The target is a TetR/AcrR family transcriptional regulator C-terminal domain-containing protein from an unclassified Streptomyces.

Target sequence: MNTVLWHIRTKDRLLGLMADSVLGEVDLEDLPGDWREQAAELLRRLRQAMLGHRDGALLVAGTFPVEPNTPAFSERLVTLLFEGCPTRKSAAWTSWSLFCFTLGLVQEEQATPAEFHDRLRETLDEQHFPGRQSVLEDYVSIDYGERFDFGIEQILHSAPATKPRPQTAK

Starting minibinder: RRRGRPLTRAERRRLAEVFEALGFSFEQVLEAAKKNGLTAEEFEEQLSVILSSPSDDDPDQPIGELIYDAIDDADDD

Here is the predicted structure of the unmutated complex.
């Protein structure tokens, strides 16, 4: 009993250390442009870090947020969003939207079988699903880099452009 | 920790191969362990416990399947 519990916790701890080291690969400095461009670059660096590891996005999703590099990434991202988001809630939830989208898209890229999109084309029925059929080629696109750029920009563009709330200590 | 010991050279080489298959260097994982308060000795002792355990029977850890397979292959040395 004790050996089994120790073994399981030790493996979970190893997975957690490895996931945090992926976050540690993200350079948090030298972000270019305005706050939107900086946030987009930060998430692009996260995407590249996860793509550098077999099942890296699944590893990060399964263990987030436990170790010191993960809070450092989150702090940097939230602070960037203070410049553009009108409320504390908006900054927090925008950061989660960016992070969850990035995780989900990299997971799809790393996990999707090669034939999935061809099979999806074969099973669509224009009579029953005309909306999906009308966008089929874009719907099944495997240009994950382009889809990533589109999704990140969409999230950042939809953030309300209003006066920032005053920050304590600012 | 009930069981732990320093890794042999062969064990360290094998674990480095497992880590490299996932895109990690052994040093990267060691540095992550140190940031979390483990000494290098403690890290190796925890790894030796993982290598000595009989089987991976945790079906709820999808990413662990690769690590479990590599560990199971190694435990019959």
């Amino acid at each position: 009993m004790n050996t089994v519990l120790w073994h399981i916790r030790t493996k979970d701890r190893l997975l957690g250390l490895m996931a945090d080291s992926v976050l540690g690969e993200v350079d948090l400095e030298d972000l270019p442009g305005d706050w939107r461009e900086q946030a987009a670059e930060l998430l692009r660096r996260l995407r590249q870090a996860m793509l550098g590891h077999r099942d890296g996005a699944l590893l990060v999703a399964g263990t987030f947020p436990v170790e010191p590099n993960t809070p450092a990434f989150s702090e940097r991202l939230v602070t960037l969003l203070f410049e553009g988001c009108p409320t504390r809630k908006s900054a927090a939830w925008t950061s989660w939207s960016l992070f969850c989208f990035t995780l989900g898209l990299v997971q799809e890229e790393q996990a999707t079988p090669a034939e999935f999109h061809d099979r999806l084309r074969e099973t669509l029925d224009e009579q029953h699903f005309p909306g999906r059929q009308s966008v089929l080629e874009d719907y099944v696109s495997i240009d994950y880099g382009e889809r990533f750029d589109f999704g990140i920009e969409q999230i950042l563009h939809s953030a309300p452009a209003t006066k920032p709330r005053p920050q304590t200590a600012k | 920790r009930r069981r732990g010991r320093p890794l042999t050279r062969a064990e360290r080489r094998r674990l480095a191969e497992v880590f490299e298959a996932l895109g990690f260097s052994f040093e990267q994982v060691l540095e992550a362990a140190k940031k979390n308060g483990l000494t290098a000795e403690e890290f190796e002792e925890q790894l030796s416990v993982i290598l000595s355990s009989p089987s991976d029977d945790d079906p709820d850890q999808p990413i662990g399947e690769l690590i479990y397979d590599a560990i199971d292959d190694a435990d019959d040395d």

All structures and binding changes here come from computational prediction, not from the lab.

Problem: In the binder, R1 rests on target W6, F19 on L14 and M18, and I50 on T10, K11 and L14. What follows from R1→L, F19→L and I50→L?

Solution: The variant scores below the starting design, which stays the parent. Its placement is uncertain, so contacts cannot explain the loss, though leucine may fill the space beside target L14 less well.

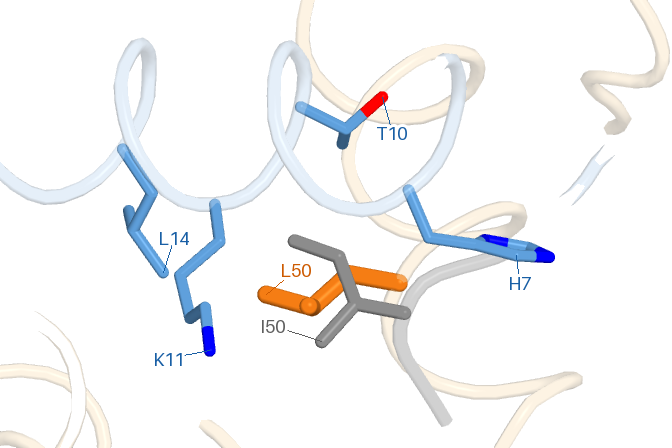
I50→L near target T10, K11 and L14, with the old side chain gray, the new one orange and target residues blue. These views use one predicted model apiece and draw its polar contacts as dashes; some don't hold up in repeat predictions, and the text doesn't count them.

Problem: Binder L22 meets target H53 and R54, N36 meets R13 and L17, and I63 lies against L58 and L59. How do L22→Y, N36→Y and I63→V fare?

Solution: Predicted affinity decreases. The binder shifts: Y36 reaches target W6 and D20, but V63 trades L58 and L59 for L15, and Y22 loses the backbone hydrogen bond with R54. The new contacts apparently do not repay those lost.

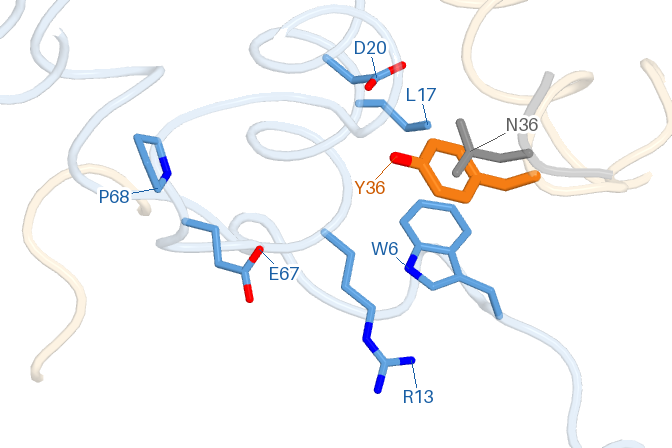
N36→Y with target W6, R13, L17 and D20.

Problem: Binder L22 sits by target H53 and R54, I67 covers L15 and M18, and Y68 touches K11. What do L22→T, I67→E and Y68→A do?

Solution: The round is a predicted loss, with no reliable binding geometry. Placing glutamate's charge against a nonpolar patch is one plausible cause.

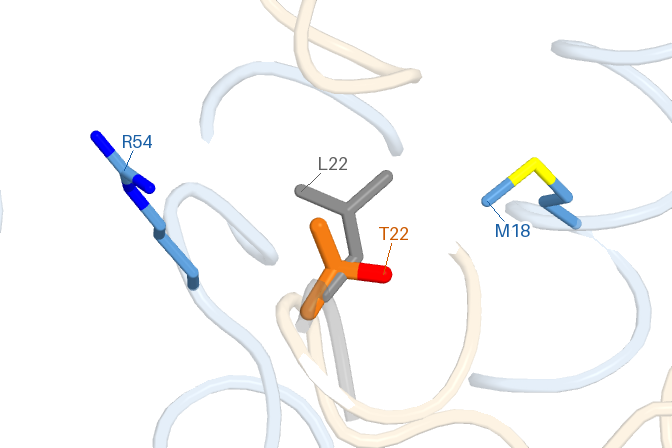
L22→T with target M18 and R54.

Problem: The backbone of binder G23 hydrogen-bonds to target H53, while loop residues R2 and S55 have no steady partner. What about R2→S, G23→Y and S55→L?

Solution: This variant is predicted to bind far worse and cannot be placed with confidence. A bulky tyrosine may disturb the loop after helix 1, but no mutation is tested alone.

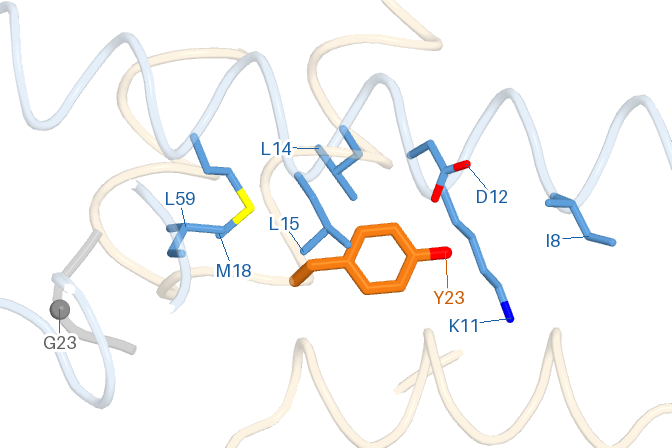
G23→Y, laid onto the parent's pose, with target L14, L15, M18 and L59.

Problem: Binder F24 nestles among target M18, V22, H53 and L59, S53 hydrogen-bonds to H7, and D56 forms a salt bridge with K11. What comes of F24→Y, S53→V and D56→A?

Solution: Predicted affinity decreases sharply, and no dependable arrangement emerges. The mutations remove polar partners for target H7 and K11 and bring a hydroxyl into a largely nonpolar site, any of which could be costly.

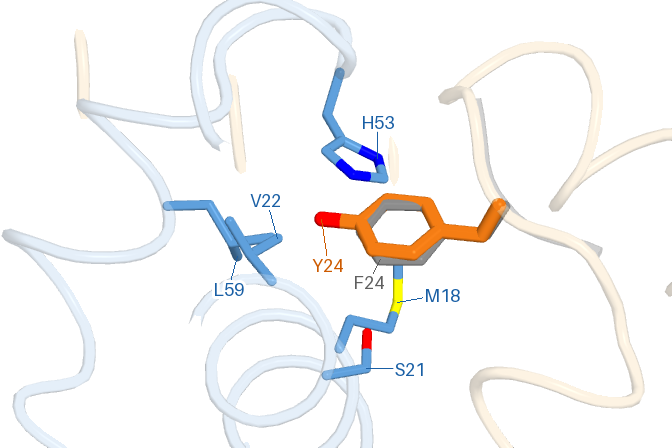
F24→Y with target M18, V22, H53 and L59.

Problem: Binder F24 and I63 both touch target L59, and Q61 only grazes D12. How does the design respond to F24→L, Q61→Y and I63→Y?

Solution: It scores far below the parent, with its position unresolved. Both rounds that replace F24 bring large predicted losses, suggesting that phenylalanine fits closely here, though other mutations accompany each.

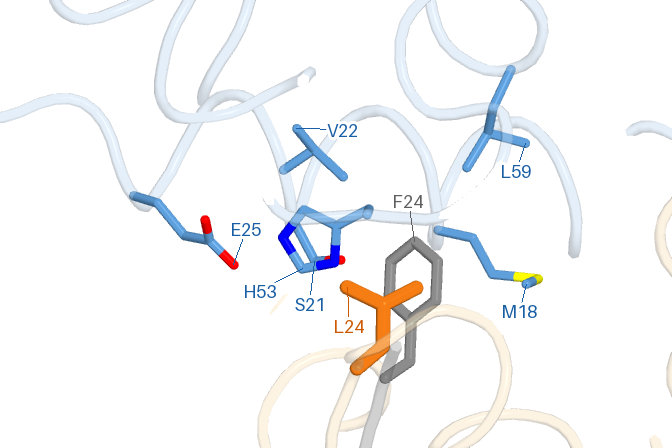
F24→L with target M18, V22, H53 and L59.

Problem: Binder L22 contacts target H53 and R54, Q46 in helix 3 touches T10, and Y68 in helix 4 leans on K11. What is the effect of L22→F, Q46→D and Y68→D?

Solution: Predicted affinity increases, and this variant becomes the parent. In a shifted pose, F22 keeps its backbone hydrogen bonds and reaches target M18. D46 hydrogen-bonds to target H7 and the I8 backbone and forms a salt bridge with R9, while D68 forms one with K11. Matching acids to this basic stretch probably helps, though the credit cannot be divided.

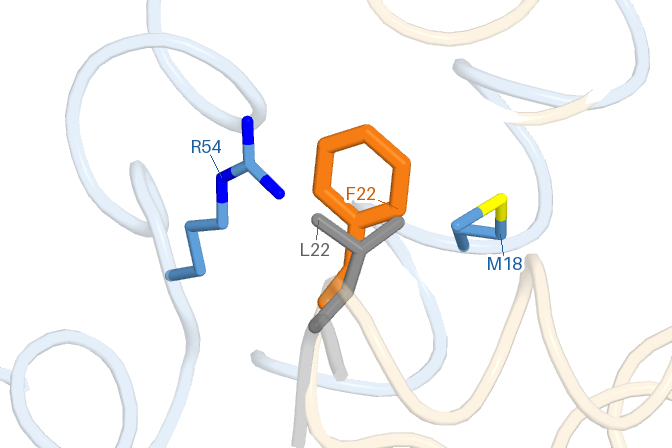
L22→F with target M18 and R54.

Problem: In binder helix 4, G64 just brushes target K11 and L15, while I67 now lies against both. What happens with G64→Q and I67→L?

Solution: The pair is a predicted gain and is carried forward. Q64 lies along target K11, and L67 keeps the same partners as isoleucine. Glutamine adds contact surface, and both new residues favor a helix more than the old ones, which may steady this segment.

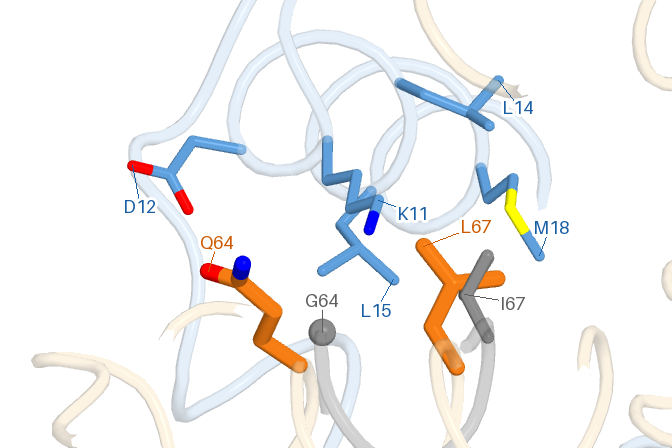
I67→L and G64→Q with target K11, L14, L15 and M18.

Problem: Binder L47 rests on target L14, while R2 skims R9 and K35 skims P68 and N69. Where do R2→H, K35→D and L47→Y lead?

Solution: They bring a large predicted loss. H2 and D35 find no steady partner, Y47 spans target L14 and L17, and the binder moves, with F43 and D46 leaving target I8. Tyrosine may be too bulky for this spot in helix 3.

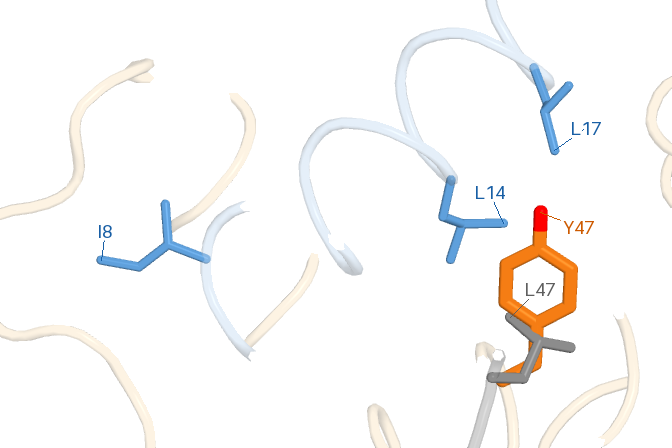
L47→Y with target I8, L14 and L17.

Problem: Binder F22 covers target M18, Q61 lies at the fringe of G62, and Q64 runs along K11. What results from F22→S, Q61→I and Q64→V?

Solution: The variant is predicted to bind worse. S22 keeps the backbone hydrogen bonds but leaves target M18. I61 and V64 reach target L58 and L15, while binder I63 loses both. Nonpolar contact seems to be relocated rather than added, and the ring's share is lost.

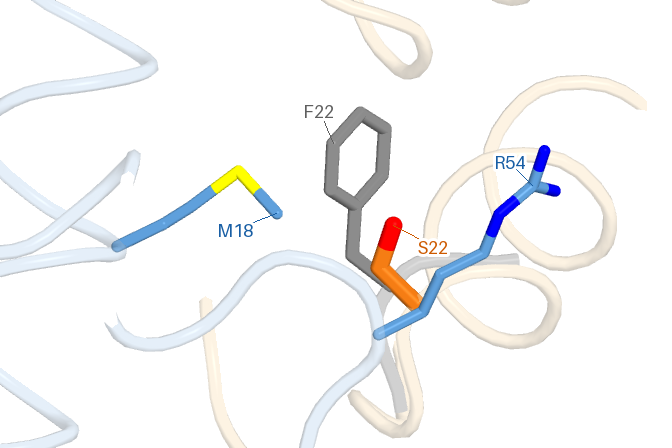
F22→S with target M18 and R54.

Problem: Binder K35 is only loosely near target P68 and N69, L66 touches D55, and L67 touches K11 and L15. How do K35→M, L66→I and L67→F compare?

Solution: Predicted affinity is essentially unchanged, so the parent stays. M35 meets target P68 and F67 spreads over L14, L15 and M18, but I66 draws away from D55. A ring appears to fit at binder position 67, and gains and losses may cancel.

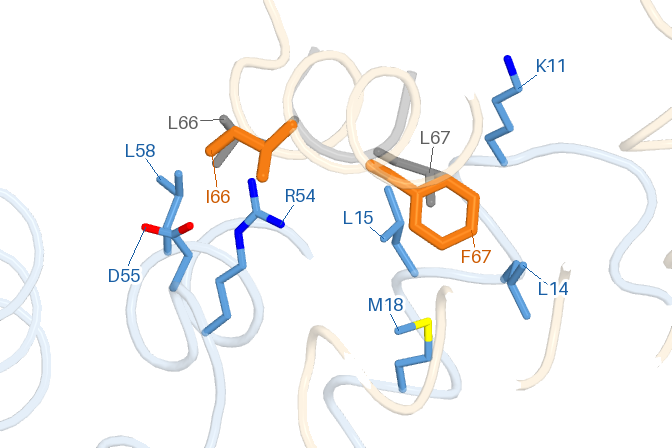
L67→F and L66→I with target L14, L15, M18 and D55.

Problem: Binder D46 engages target H7, I8 and R9, Q61 grazes G62, and L67 meets K11 and L15. What do D46→V, Q61→M and L67→V bring?

Solution: The design scores far below the parent. The pose shifts, leaving V46 with only target T10, V67 with only K11, and M61 without a steady partner. Losing the acid's polar bonds and the reach to target L15 probably both matter.

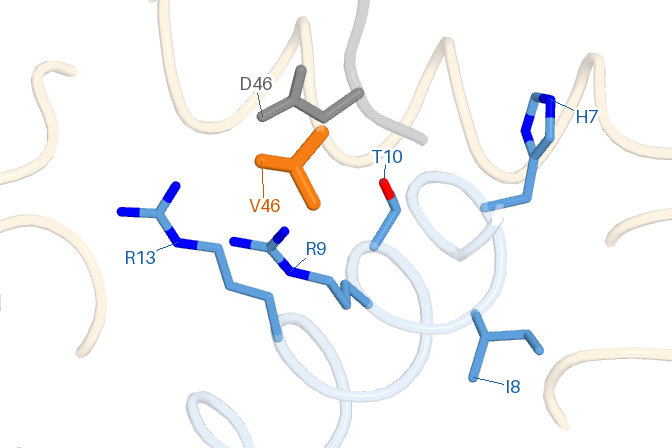
D46→V with target H7, I8, R9 and T10.

Problem: Binder A32 in helix 2 sits against target L17, and loop residue D56 now has no lasting contact. What is the outcome of A32→S and D56→T?

Solution: The variant scores level with the parent and is not kept. S32 adds a hydrogen bond to the backbone of target L17, while T56 hardly reaches V4. Binder F43 and D46 lose target I8, perhaps offsetting the new bond.

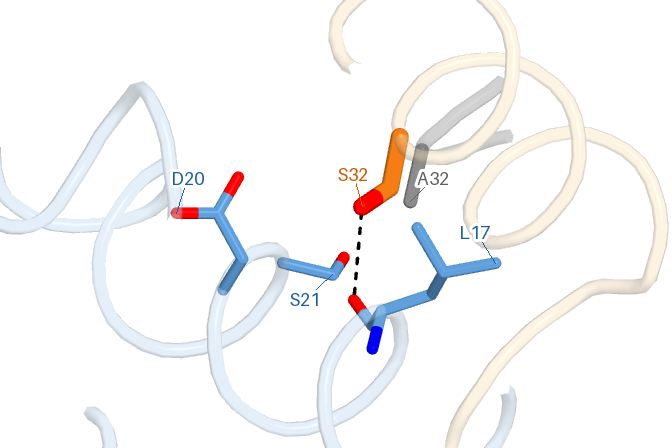
A32→S with target L17, D20 and S21.

Problem: Binder F19 lies on target L14 and M18, D46 bonds with H7, I8 and R9, and Q61 is near G62. What follows from F19→Y, D46→Y and Q61→R?

Solution: Predicted affinity decreases steeply, and the binder has no well-defined placement. A hydroxyl on the nonpolar patch or the missing acid could be responsible, but there are no reliable contacts to check.

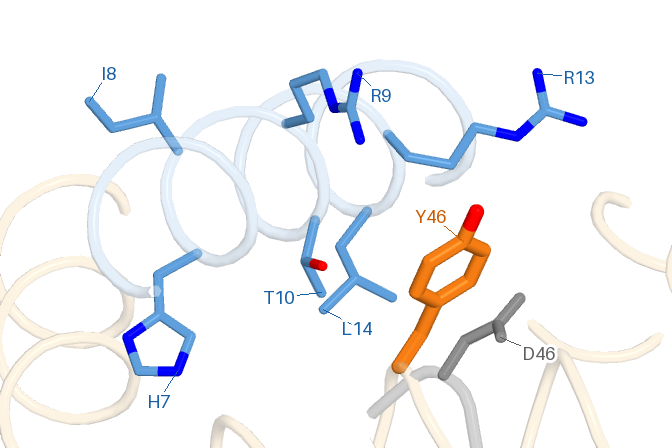
D46→Y with target H7, R9, T10 and R13.

Problem: Binder F22 touches target M18, D46 pairs with R9, and Q64 lies along K11. What if F22→L, D46→Q and Q64→G restore the starting residues?

Solution: The reversal is a predicted loss. L22 still reaches target M18, but Q46 has no steady partner and G64 only skims K11 and L15. This points more to binder positions 46 and 64 than to 22, without isolating either.

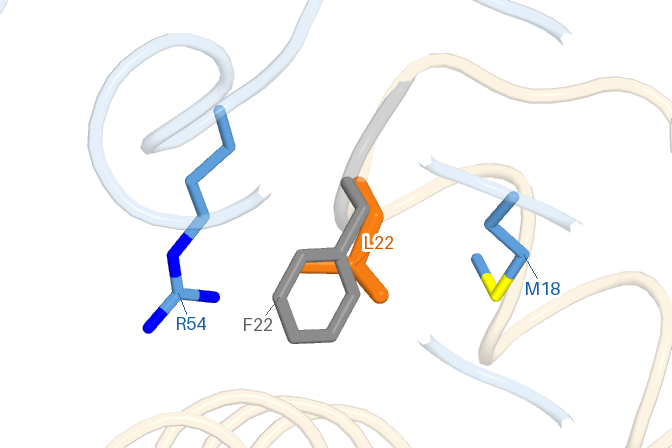
F22→L with target M18 and R54.

Problem: Binder R2 brushes target R9, the G23 backbone bonds to H53, and A32 touches L17. How do R2→P, G23→N and A32→S fare?

Solution: The variant scores above the parent and replaces it. P2 settles against target W6. N23 keeps the bond to H53, lies against that residue and adds a hydrogen bond to the R54 backbone. S32 bonds to the L17 backbone, and binder D46 now pairs with target R13. Since A32→S gives no predicted gain alongside D56→T, P2 or N23 may matter more.

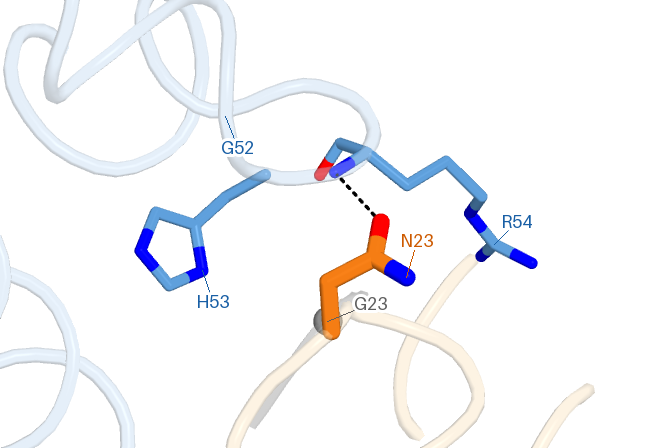
G23→N with target G52, H53 and R54.

This last variant is the best overall. It carries R2→P, L22→F, G23→N, A32→S, Q46→D, G64→Q, I67→L and Y68→D, and is predicted to bind far better than the start, with a confidently modelled interface.

Final minibinder: RPRGRPLTRAERRRLAEVFEAFNFSFEQVLESAKKNGLTAEEFEEDLSVILSSPSDDDPDQPIQELLDDAIDDADDD

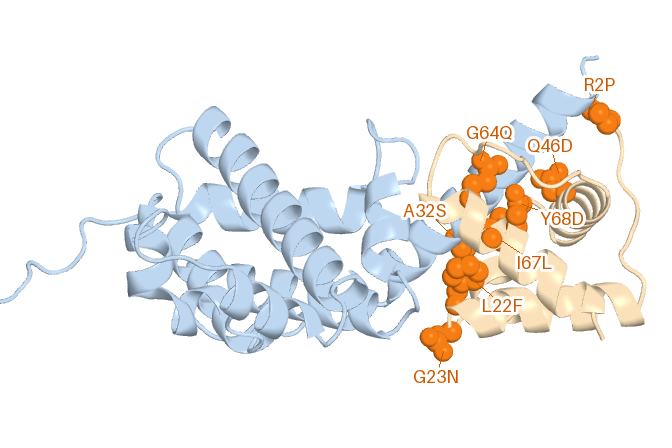
The final complex, target pale blue and binder pale orange, with side chains that differ from the start as orange spheres.

The predictions favor nonpolar cover for target L14, L15, M18, V22, L58 and L59, supplied by phenylalanines at binder positions 19, 22 and 24 and by aliphatic V29, L47, I50, I63 and L67. Around this core they favor acids facing the target's basic residues, with binder D46 near R9 or R13 and D68 at K11, beside Q64. Hydrogen bonds line the rim, from binder N23 to target H53 and R54, Q28 to S21 and E25, S32 to L17, and S53 to H7, while binder P2 rests on target W6.

The predictions disfavor designs with tyrosine at binder positions 19, 23, 24, 47 or 63, smaller side chains at 22 or 24, glutamate or valine at 67, or a replacement for the acid at 46. Each of these changes comes with other mutations, so the warnings are inferences from combinations.